Biochemist: The target is a stress-response A/B barrel domain-containing protein from Tilletia: MVFIHVVLVKVKPEVASSKLDEFIAHVDSLKSLDVVKEKCTAVGHGPPVIADRAQGFDYGLYTHFNSRADYEVYRDDPAHRDFVRTILAPNTDSVLAYDFDNP

The starting design is an 86-residue minibinder: GRMTDRAIDELIERLRRAGRPDLAEIAEIFRGMTDEERRRYAENEKLANGVIYSVLGENPSDQEQYDATKAVHLIREALDAEEAAQ

In silico complex, binder last:
């Protein structure tokens, strides 16, 4: 049983054009969080392979967990909330969070 | 100041039109603050989340958390823009 947390973002145009590598490095830094090392079974991120089908979303990220409870620990962890506050909110125009179970 | 007040008023109106009175209430709390208080609350994670959770509850969905955090960040941007214009 795996809980799958997917986040798609629309990166701000000025970030996409001149600061994209920096943004990607900050997204990748999620792997360094203690809560991620402890609770996530997989983490990955990347741009859309087929941009025309991506409905304007231009970057994606996923985290996998053994359970919804483990995801909720991650969701509510201060370091993850700080990532939302200091990396996602300032650099993106919108996000779509999409969660599902993979039995 | 006046630029920030106007930006927050516009944000509140936008959120209400989008059917998000919960997020509008968060912005209204900031509307009632001085710019000094707004800066202190927006830049301190514990204070910002305190306002957010007082409206949404302590376990908002990821979408709710992002939306509320974005609203607070937009207020911070308005403060920055007004200070830059001074």
């Amino acid at each position: 049983m795996v809980f799958i947390h997917v986040v798609l973002v629309k990166v701000k145009p000025e970030v996409a054009s001149s600061k994209l590598d920096e943004f990607i490095a900050h997204v990748d830094s999620l792997k360094s969080l203690d809560v991620v090392k402890e609770k996530c079974t997989a983490v990955g991120h990347g741009p859309p392979v087929i941009a025309d089908r991506a409905q304007g979303f231009d970057y994606g990220l996923y985290t996998h967990f053994n359970s919804r409870a483990d995801y909720e620990v991650y969701r509510d962890d201060p370091a993850h909330r700080d990532f939302v506050r200091t990396i996602l909110a300032p650099n993106t125009d919108s996000v779509l969070a999409y969660d599902f179970d993979n039995p | 100041g006046r630029m920030t007040d106007r930006a927050i008023d516009e944000l509140i109106e936008r959120l209400r039109r989008a059917g998000r009175p919960d997020l509008a209430e968060i912005a209204e709390i900031f509307r009632g603050m001085t710019d000094e208080e707004r800066r202190r609350y927006a830049e301190n994670e514990k204070l910002a989340n305190g306002v957010i959770y007082s409206v949404l509850g302590e376990n908002p969905s990821d979408q709710e958390q992002y939306d509320a955090t974005k609203a607070v960040h937009l207020i911070r941007e308005a403060l920055d823009a007004e200070e830059a214009a001074q």

Where do they meet?

Structural biologist: The binder lays its fifth helix, with help from its fourth and the intervening loop, against the target's helical surface around Arg81 and Leu88 and the strands carrying His5 and Val95. Nothing here is measured; every structure and effect on binding is a model's prediction.

Biochemist: The first step changes binder tyrosine 66 to methionine. Should it bind worse than the start?

Structural biologist: Yes, it is predicted to bind worse. Tyr66, on the fifth helix, rests against target Leu88, Ser94 and Val95 and hydrogen-bonds to Thr92. The variant cannot be placed reliably, but methionine has neither the ring nor the hydroxyl for that job.

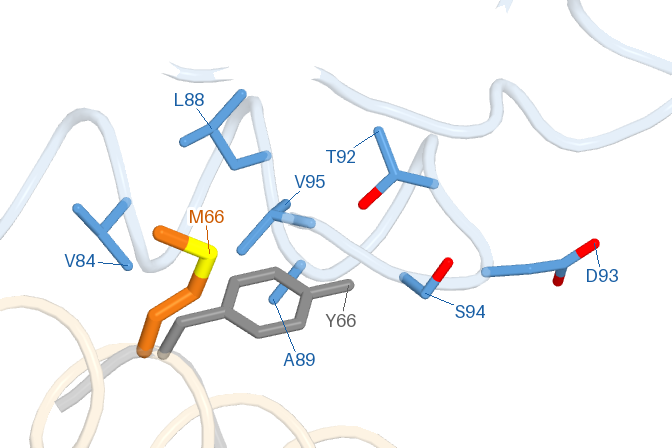
Tyrosine 66 (gray) to methionine (orange), overlaid on the earlier pose, with target Leu88, Thr92 and Val95 in blue. Each close-up shows one of several predicted models, with close polar atoms joined by dashes; the discussion ignores those that don't recur across predictions.

Biochemist: Tell me how tyrosine 53 to alanine with glutamine 63 to isoleucine compares with the start.

Structural biologist: Predicted binding is worse. Binder Tyr53, on the fourth helix, hydrogen-bonds to target Arg81, and Gln63, on the fifth, to the target backbone at Val95 and Ala97. Neither replacement side chain can do that, though the pose is uncertain and the pair cannot apportion blame.

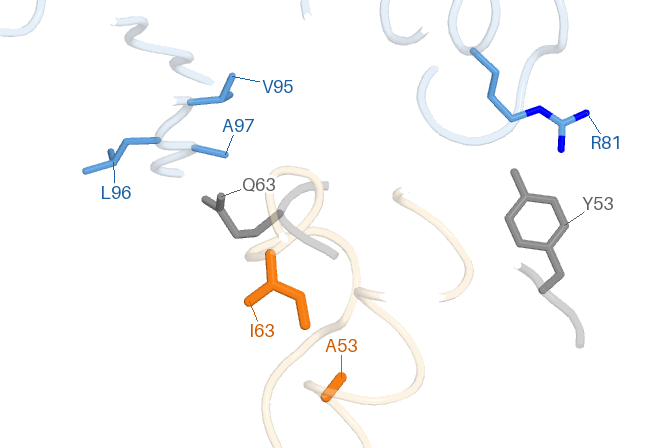
Tyrosine 53 to alanine and glutamine 63 to isoleucine, with target Arg81, Val95 and Ala97.

Biochemist: Would glutamine 63 to isoleucine alone lose or gain predicted affinity?

Structural biologist: It is expected to lose affinity. No dependable pose emerges, but the exposed target backbone probably prefers an amide to a hydrocarbon.

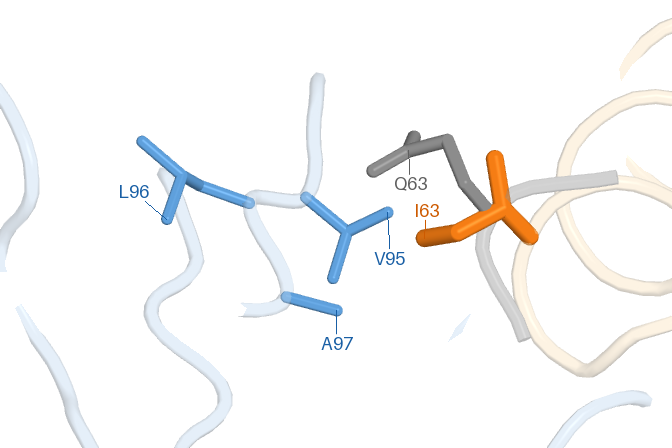
Glutamine 63 to isoleucine, beside target Val95, Leu96 and Ala97.

Biochemist: Should tyrosine 66 to phenylalanine bind worse than the running best?

Structural biologist: Yes, the model puts it below the start. Its placement is uncertain, but only the hydroxyl is removed, which suggests that hydrogen bonding to target Thr92 matters.

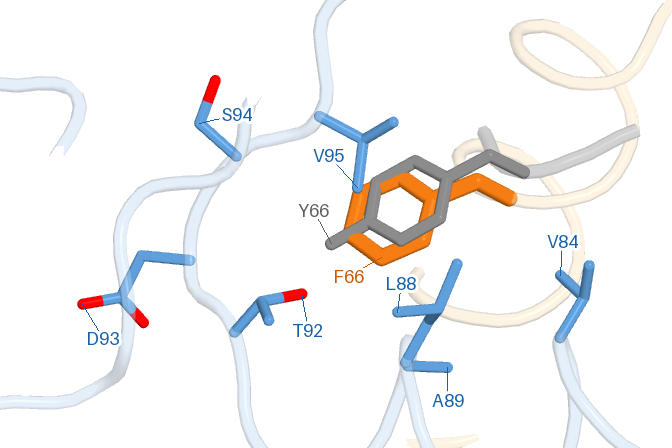
Tyrosine 66 to phenylalanine, near target Leu88, Thr92 and Ser94.

Biochemist: Is glutamine 65 to glutamate better or worse?

Structural biologist: Worse, by prediction. Binder Gln65, on the fifth helix, only grazes target Arg81. An acid might seem a natural partner, but there is no trustworthy pose to explain the loss.

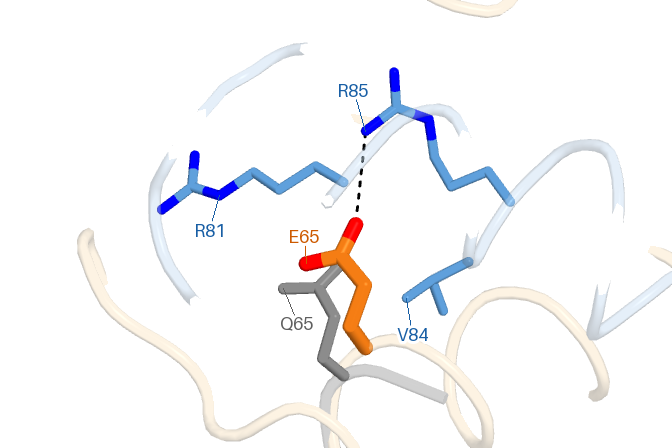
Glutamine 65 to glutamate, near target Arg81, Val84 and Arg85.

Biochemist: Is asparagine 59 to histidine a loss or a gain?

Structural biologist: A large gain in predicted affinity, making it the running best. In the binder's loop, Asn59 hardly reaches target Arg75 and Asp76. Histidine lies against Asp76 and hydrogen-bonds to it, so its longer reach probably helps. Binder Tyr66 also gains a bond to the target's Ser94 backbone, while binder Asp62 loses its bond to target Tyr71.

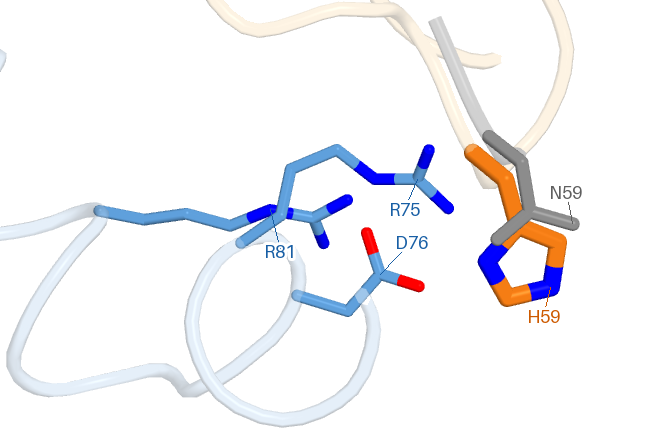
Asparagine 59 to histidine, with target Arg75, Asp76 and Arg81.

Biochemist: With His59 carried forward, should tyrosine 53 to aspartate bind worse?

Structural biologist: Yes, it is expected to. Aspartate forms a salt bridge with target Arg81 in place of the tyrosine's packing and hydrogen bond. Losses elsewhere may outweigh it: the binder's Glu58 backbone releases Arg81, and binder Gln63 releases target Ala97.

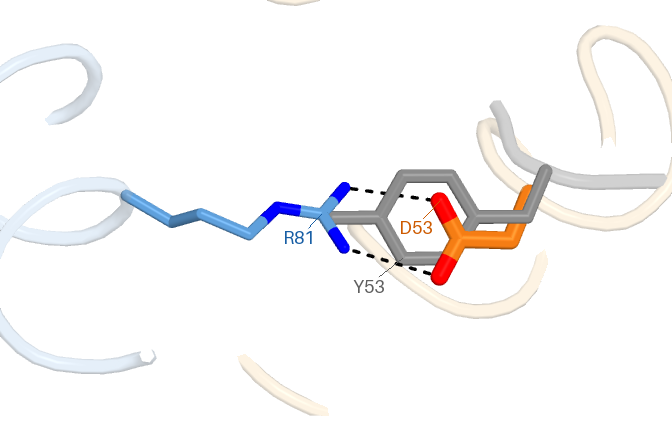
Tyrosine 53 to aspartate, beside target Arg81.

Biochemist: Tell me whether proline 60 to asparagine fares better or worse.

Structural biologist: Modelled binding is worse. This binder loop position goes from brushing target Arg81 to hydrogen-bonding with it, but binder Tyr53 loses its hold on that arginine. The new contact may displace a more useful one.

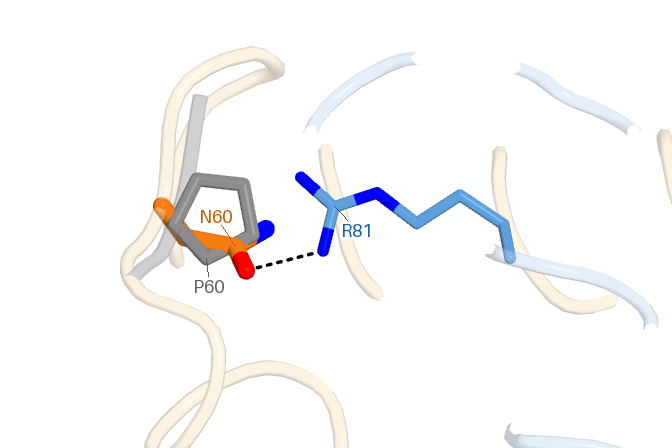
Proline 60 to asparagine, beside target Arg81.

Biochemist: Does aspartate 62 to glutamate, with lysine 70 to threonine, lose or gain?

Structural biologist: It loses much predicted affinity. Both sit on the binder's fifth helix. Glu62 keeps a hydrogen bond to target His5, without the packing, and adds one to Tyr71. Thr70 gives up lysine's bonds to the target backbone at Ala89 and Thr92. Threonine may be too short, but neither edit is isolated.

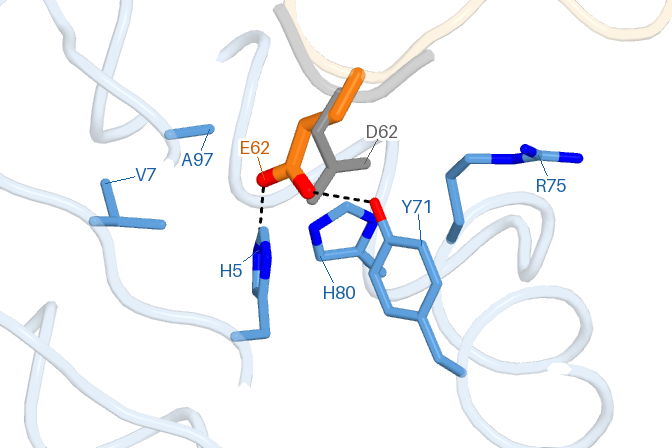
Aspartate 62 to glutamate, near target His5, Tyr71 and His80.

Biochemist: Should glutamine 65 to methionine bind worse than the running best?

Structural biologist: Yes, far worse in the model. Gln65 now leans on target Arg81, as does methionine, but binder Tyr53 and Glu58 lose their hydrogen bonds to it. The edit seems to disturb that polar network.

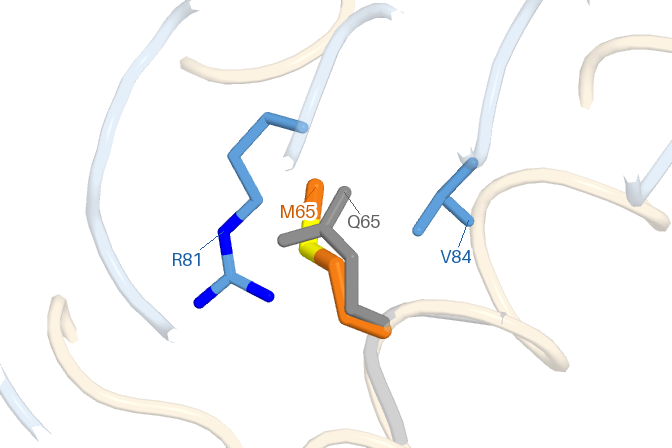
Glutamine 65 to methionine, with target Arg81 and Val84.

Biochemist: Does aspartate 62 to phenylalanine leave the binder better or worse off?

Structural biologist: Better in predicted binding, so it joins the running best. Aspartate engages only target His5, whereas the ring nestles among His5, Val7, His80, Leu88 and Ala97. Filling this largely nonpolar pocket apparently outweighs losing binder Gln63's bonds to the target backbone.

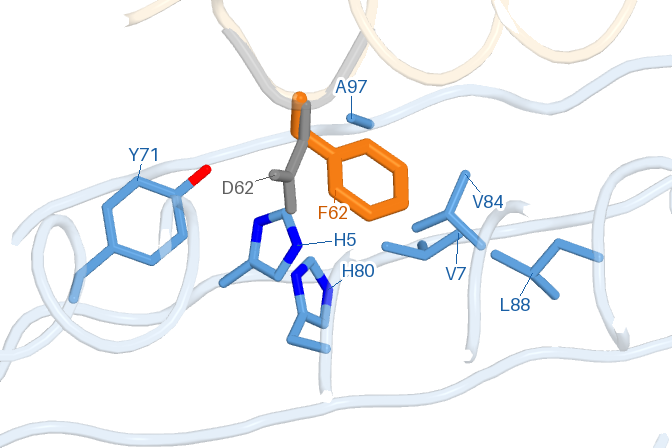
Aspartate 62 to phenylalanine, among target His5, Val7, His80, Leu88 and Ala97.

Biochemist: On that design, does threonine 69 to tyrosine lose or gain?

Structural biologist: It gains computed affinity and is kept. Either residue, on the binder's fifth helix, sits against target Val84 and Arg85, though the ring may cover them more fully. Nearby, binder Gln65 gains a bond to the target's Arg75 backbone, and binder Tyr66 settles against target Ala89.

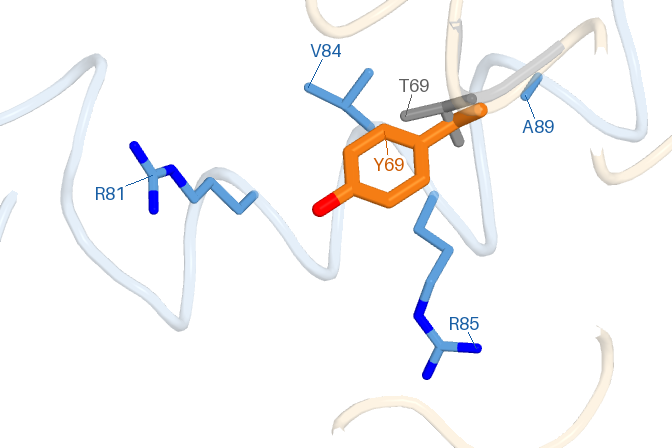
Threonine 69 to tyrosine, near target Arg81, Val84 and Arg85.

Biochemist: Should glutamate 58 to proline with phenylalanine 62 to glutamate bind worse?

Structural biologist: Yes, that is the prediction. Binder Pro58 preserves the backbone bond to target Arg81. Glu62 touches target His5 and bonds to His80 but leaves Val7, Val84, Leu88 and Ala97. Lost nonpolar packing is a plausible cause, although the edits are not separated.

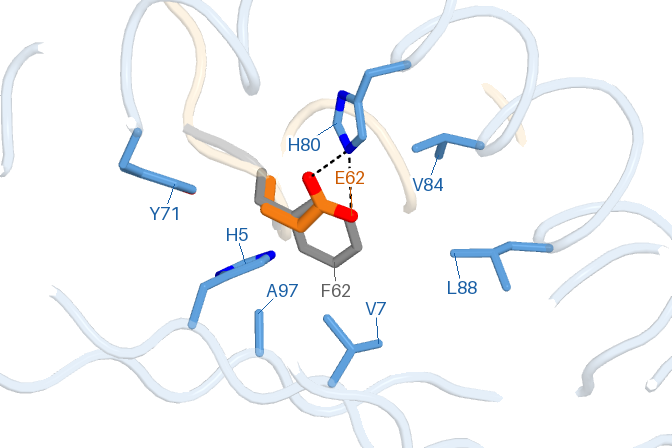
Phenylalanine 62 to glutamate, among target His5, Val7 and His80.

Biochemist: Tell me which way glutamate 45 to asparagine goes.

Structural biologist: It is predicted to bind far worse. Binder Glu45, on the fourth helix, rests on target Arg85, close to the like charge of Asp82. Asparagine removes that repulsion yet yields no reliable pose, so the contacts leave this unexplained.

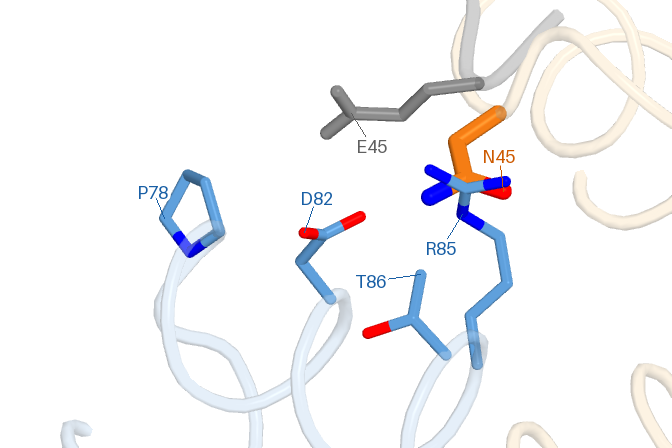
Glutamate 45 to asparagine, overlaid on the earlier pose near target Asp82 and Arg85.

Biochemist: Is phenylalanine 62 to serine a loss or a gain?

Structural biologist: A large loss of expected affinity. The model cannot settle on a placement, but small, polar serine presumably leaves the pocket around target Val7 and Leu88 unfilled.

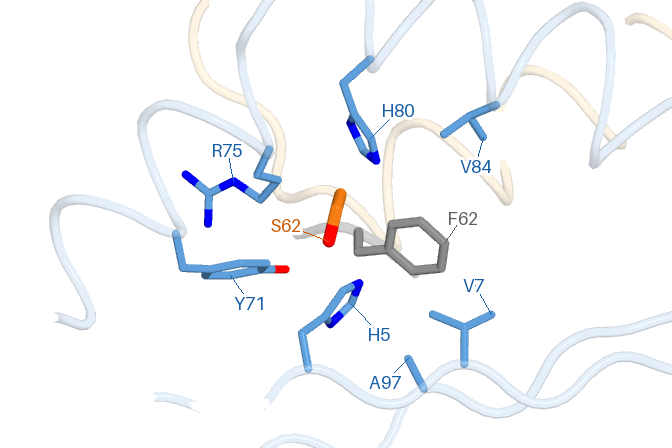
Phenylalanine 62 to serine, overlaid on the earlier pose near target His5, Val7 and His80.

Biochemist: Should tyrosine 66 to arginine bind worse?

Structural biologist: Yes, it should bind far worse. Tyr66 now fits against target Val84, Leu88, Ala89 and Val95 while bonding to Thr92 and Ser94. The variant's pose is doubtful, but a flexible, charged chain probably suits that partly greasy surface poorly.

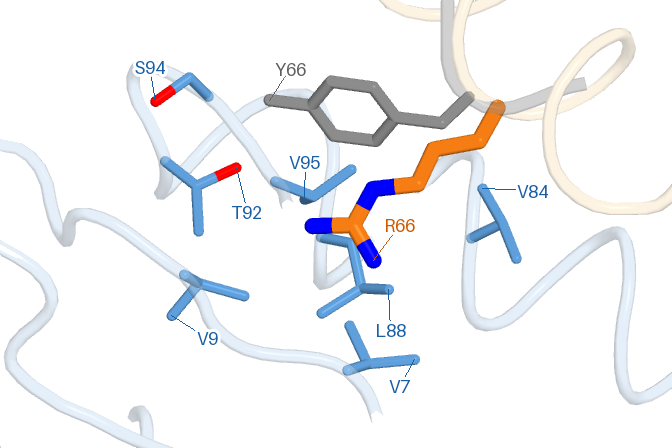
Tyrosine 66 to arginine, overlaid on the earlier pose near target Leu88, Thr92 and Val95.

Biochemist: Is phenylalanine 62 to alanine better or worse?

Structural biologist: Far worse, the model predicts. Alanine scarcely reaches the pocket walls, and binder Gln63's restored bonds to target Val95 and Ala97 do not compensate. Being nonpolar seems insufficient without bulk.

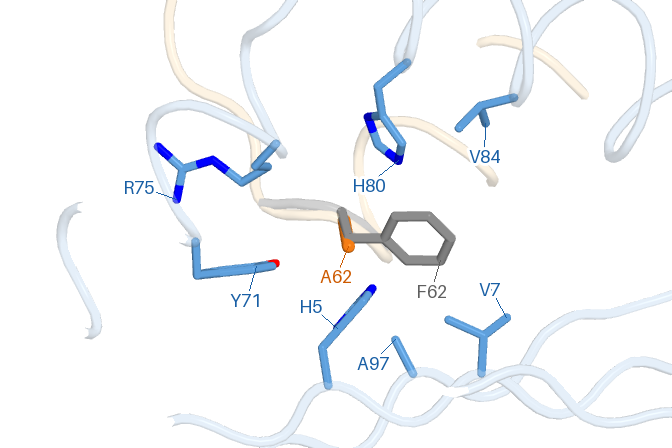
Phenylalanine 62 to alanine, among target His5, Tyr71 and Ala97.

Biochemist: Does glutamate 45 to glycine, with tyrosine 53 to aspartate, lose or gain?

Structural biologist: It gains predicted affinity, and both edits are kept. Gly45 removes the charge beside target Asp82, Asp53 forms a salt bridge with target Arg81, and binder Asn49 and Gln65 close in on that arginine. Neither edit can take the credit: Asp53 alone fares worse on an earlier design, and Asn45 also removes the charge but fares far worse.

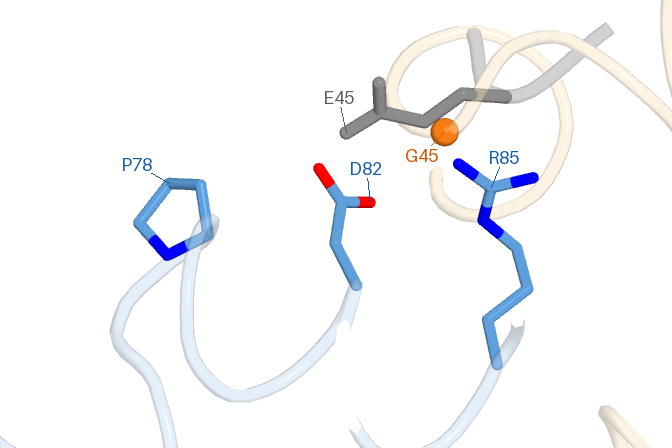
Glutamate 45 to glycine, near target Pro78, Asp82 and Arg85.

Biochemist: Should tyrosine 69 to glutamine bind worse than this running best?

Structural biologist: Yes, far worse by prediction. Here Tyr69 hydrogen-bonds to target Arg81 and lies across it, Val84 and Arg85. Glutamine gives no convincing pose; like threonine, it lacks the broad ring this surface appears to prefer.

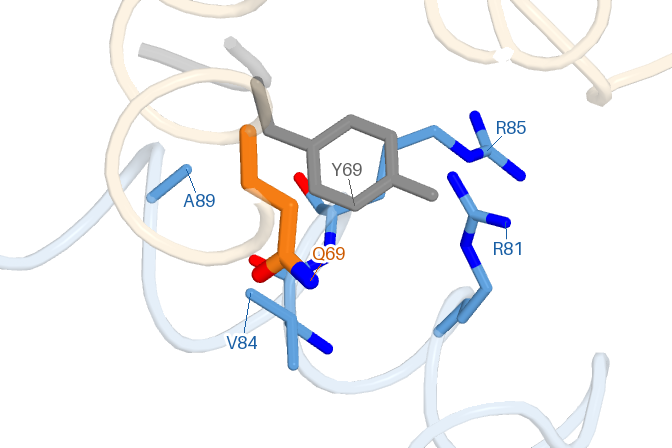
Tyrosine 69 to glutamine, overlaid on the earlier pose near target Arg81, Val84 and Arg85.

Biochemist: Which design is best overall?

Structural biologist: The one carrying Gly45, Asp53, His59, Phe62 and Tyr69. Its interface is confidently modelled, and it is predicted to bind far better than the start: GRMTDRAIDELIERLRRAGRPDLAEIAEIFRGMTDEERRRYAENGKLANGVIDSVLGEHPSFQEQYDAYKAVHLIREALDAEEAAQ

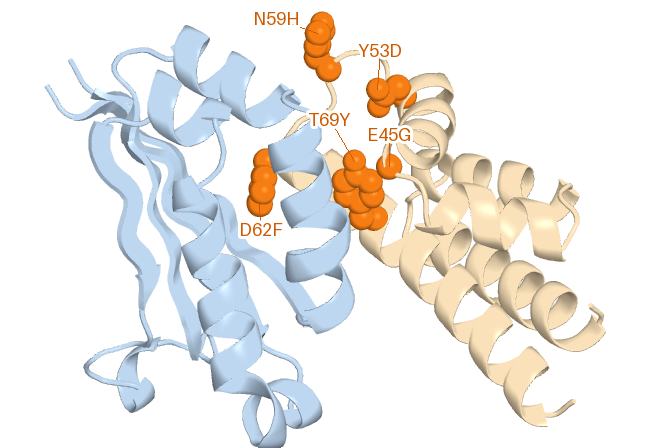
The final complex, with the target pale blue, the binder pale orange and side chains differing from the start as orange spheres.

Biochemist: What does this target want from a binder?

Structural biologist: The predictions favor an aromatic face on the binder's fifth helix: phenylalanine at 62 filling the pocket by target Val7 and Leu88, tyrosine at 66 offering its hydroxyl to target Thr92, and tyrosine at 69 covering target Val84 and Arg85. Around it they favor histidine at 59 for target Asp76, and aspartate at 53 for target Arg81 when accompanied by glycine at 45. They support keeping the binder's glutamines at 63 and 65 and, less certainly, lysine at 70.

They disfavor small or acidic residues at 62, replacing the tyrosines at 66 and 69, asparagine at 45, and changes near target Arg81 that cost more of its existing partnerships than they repay.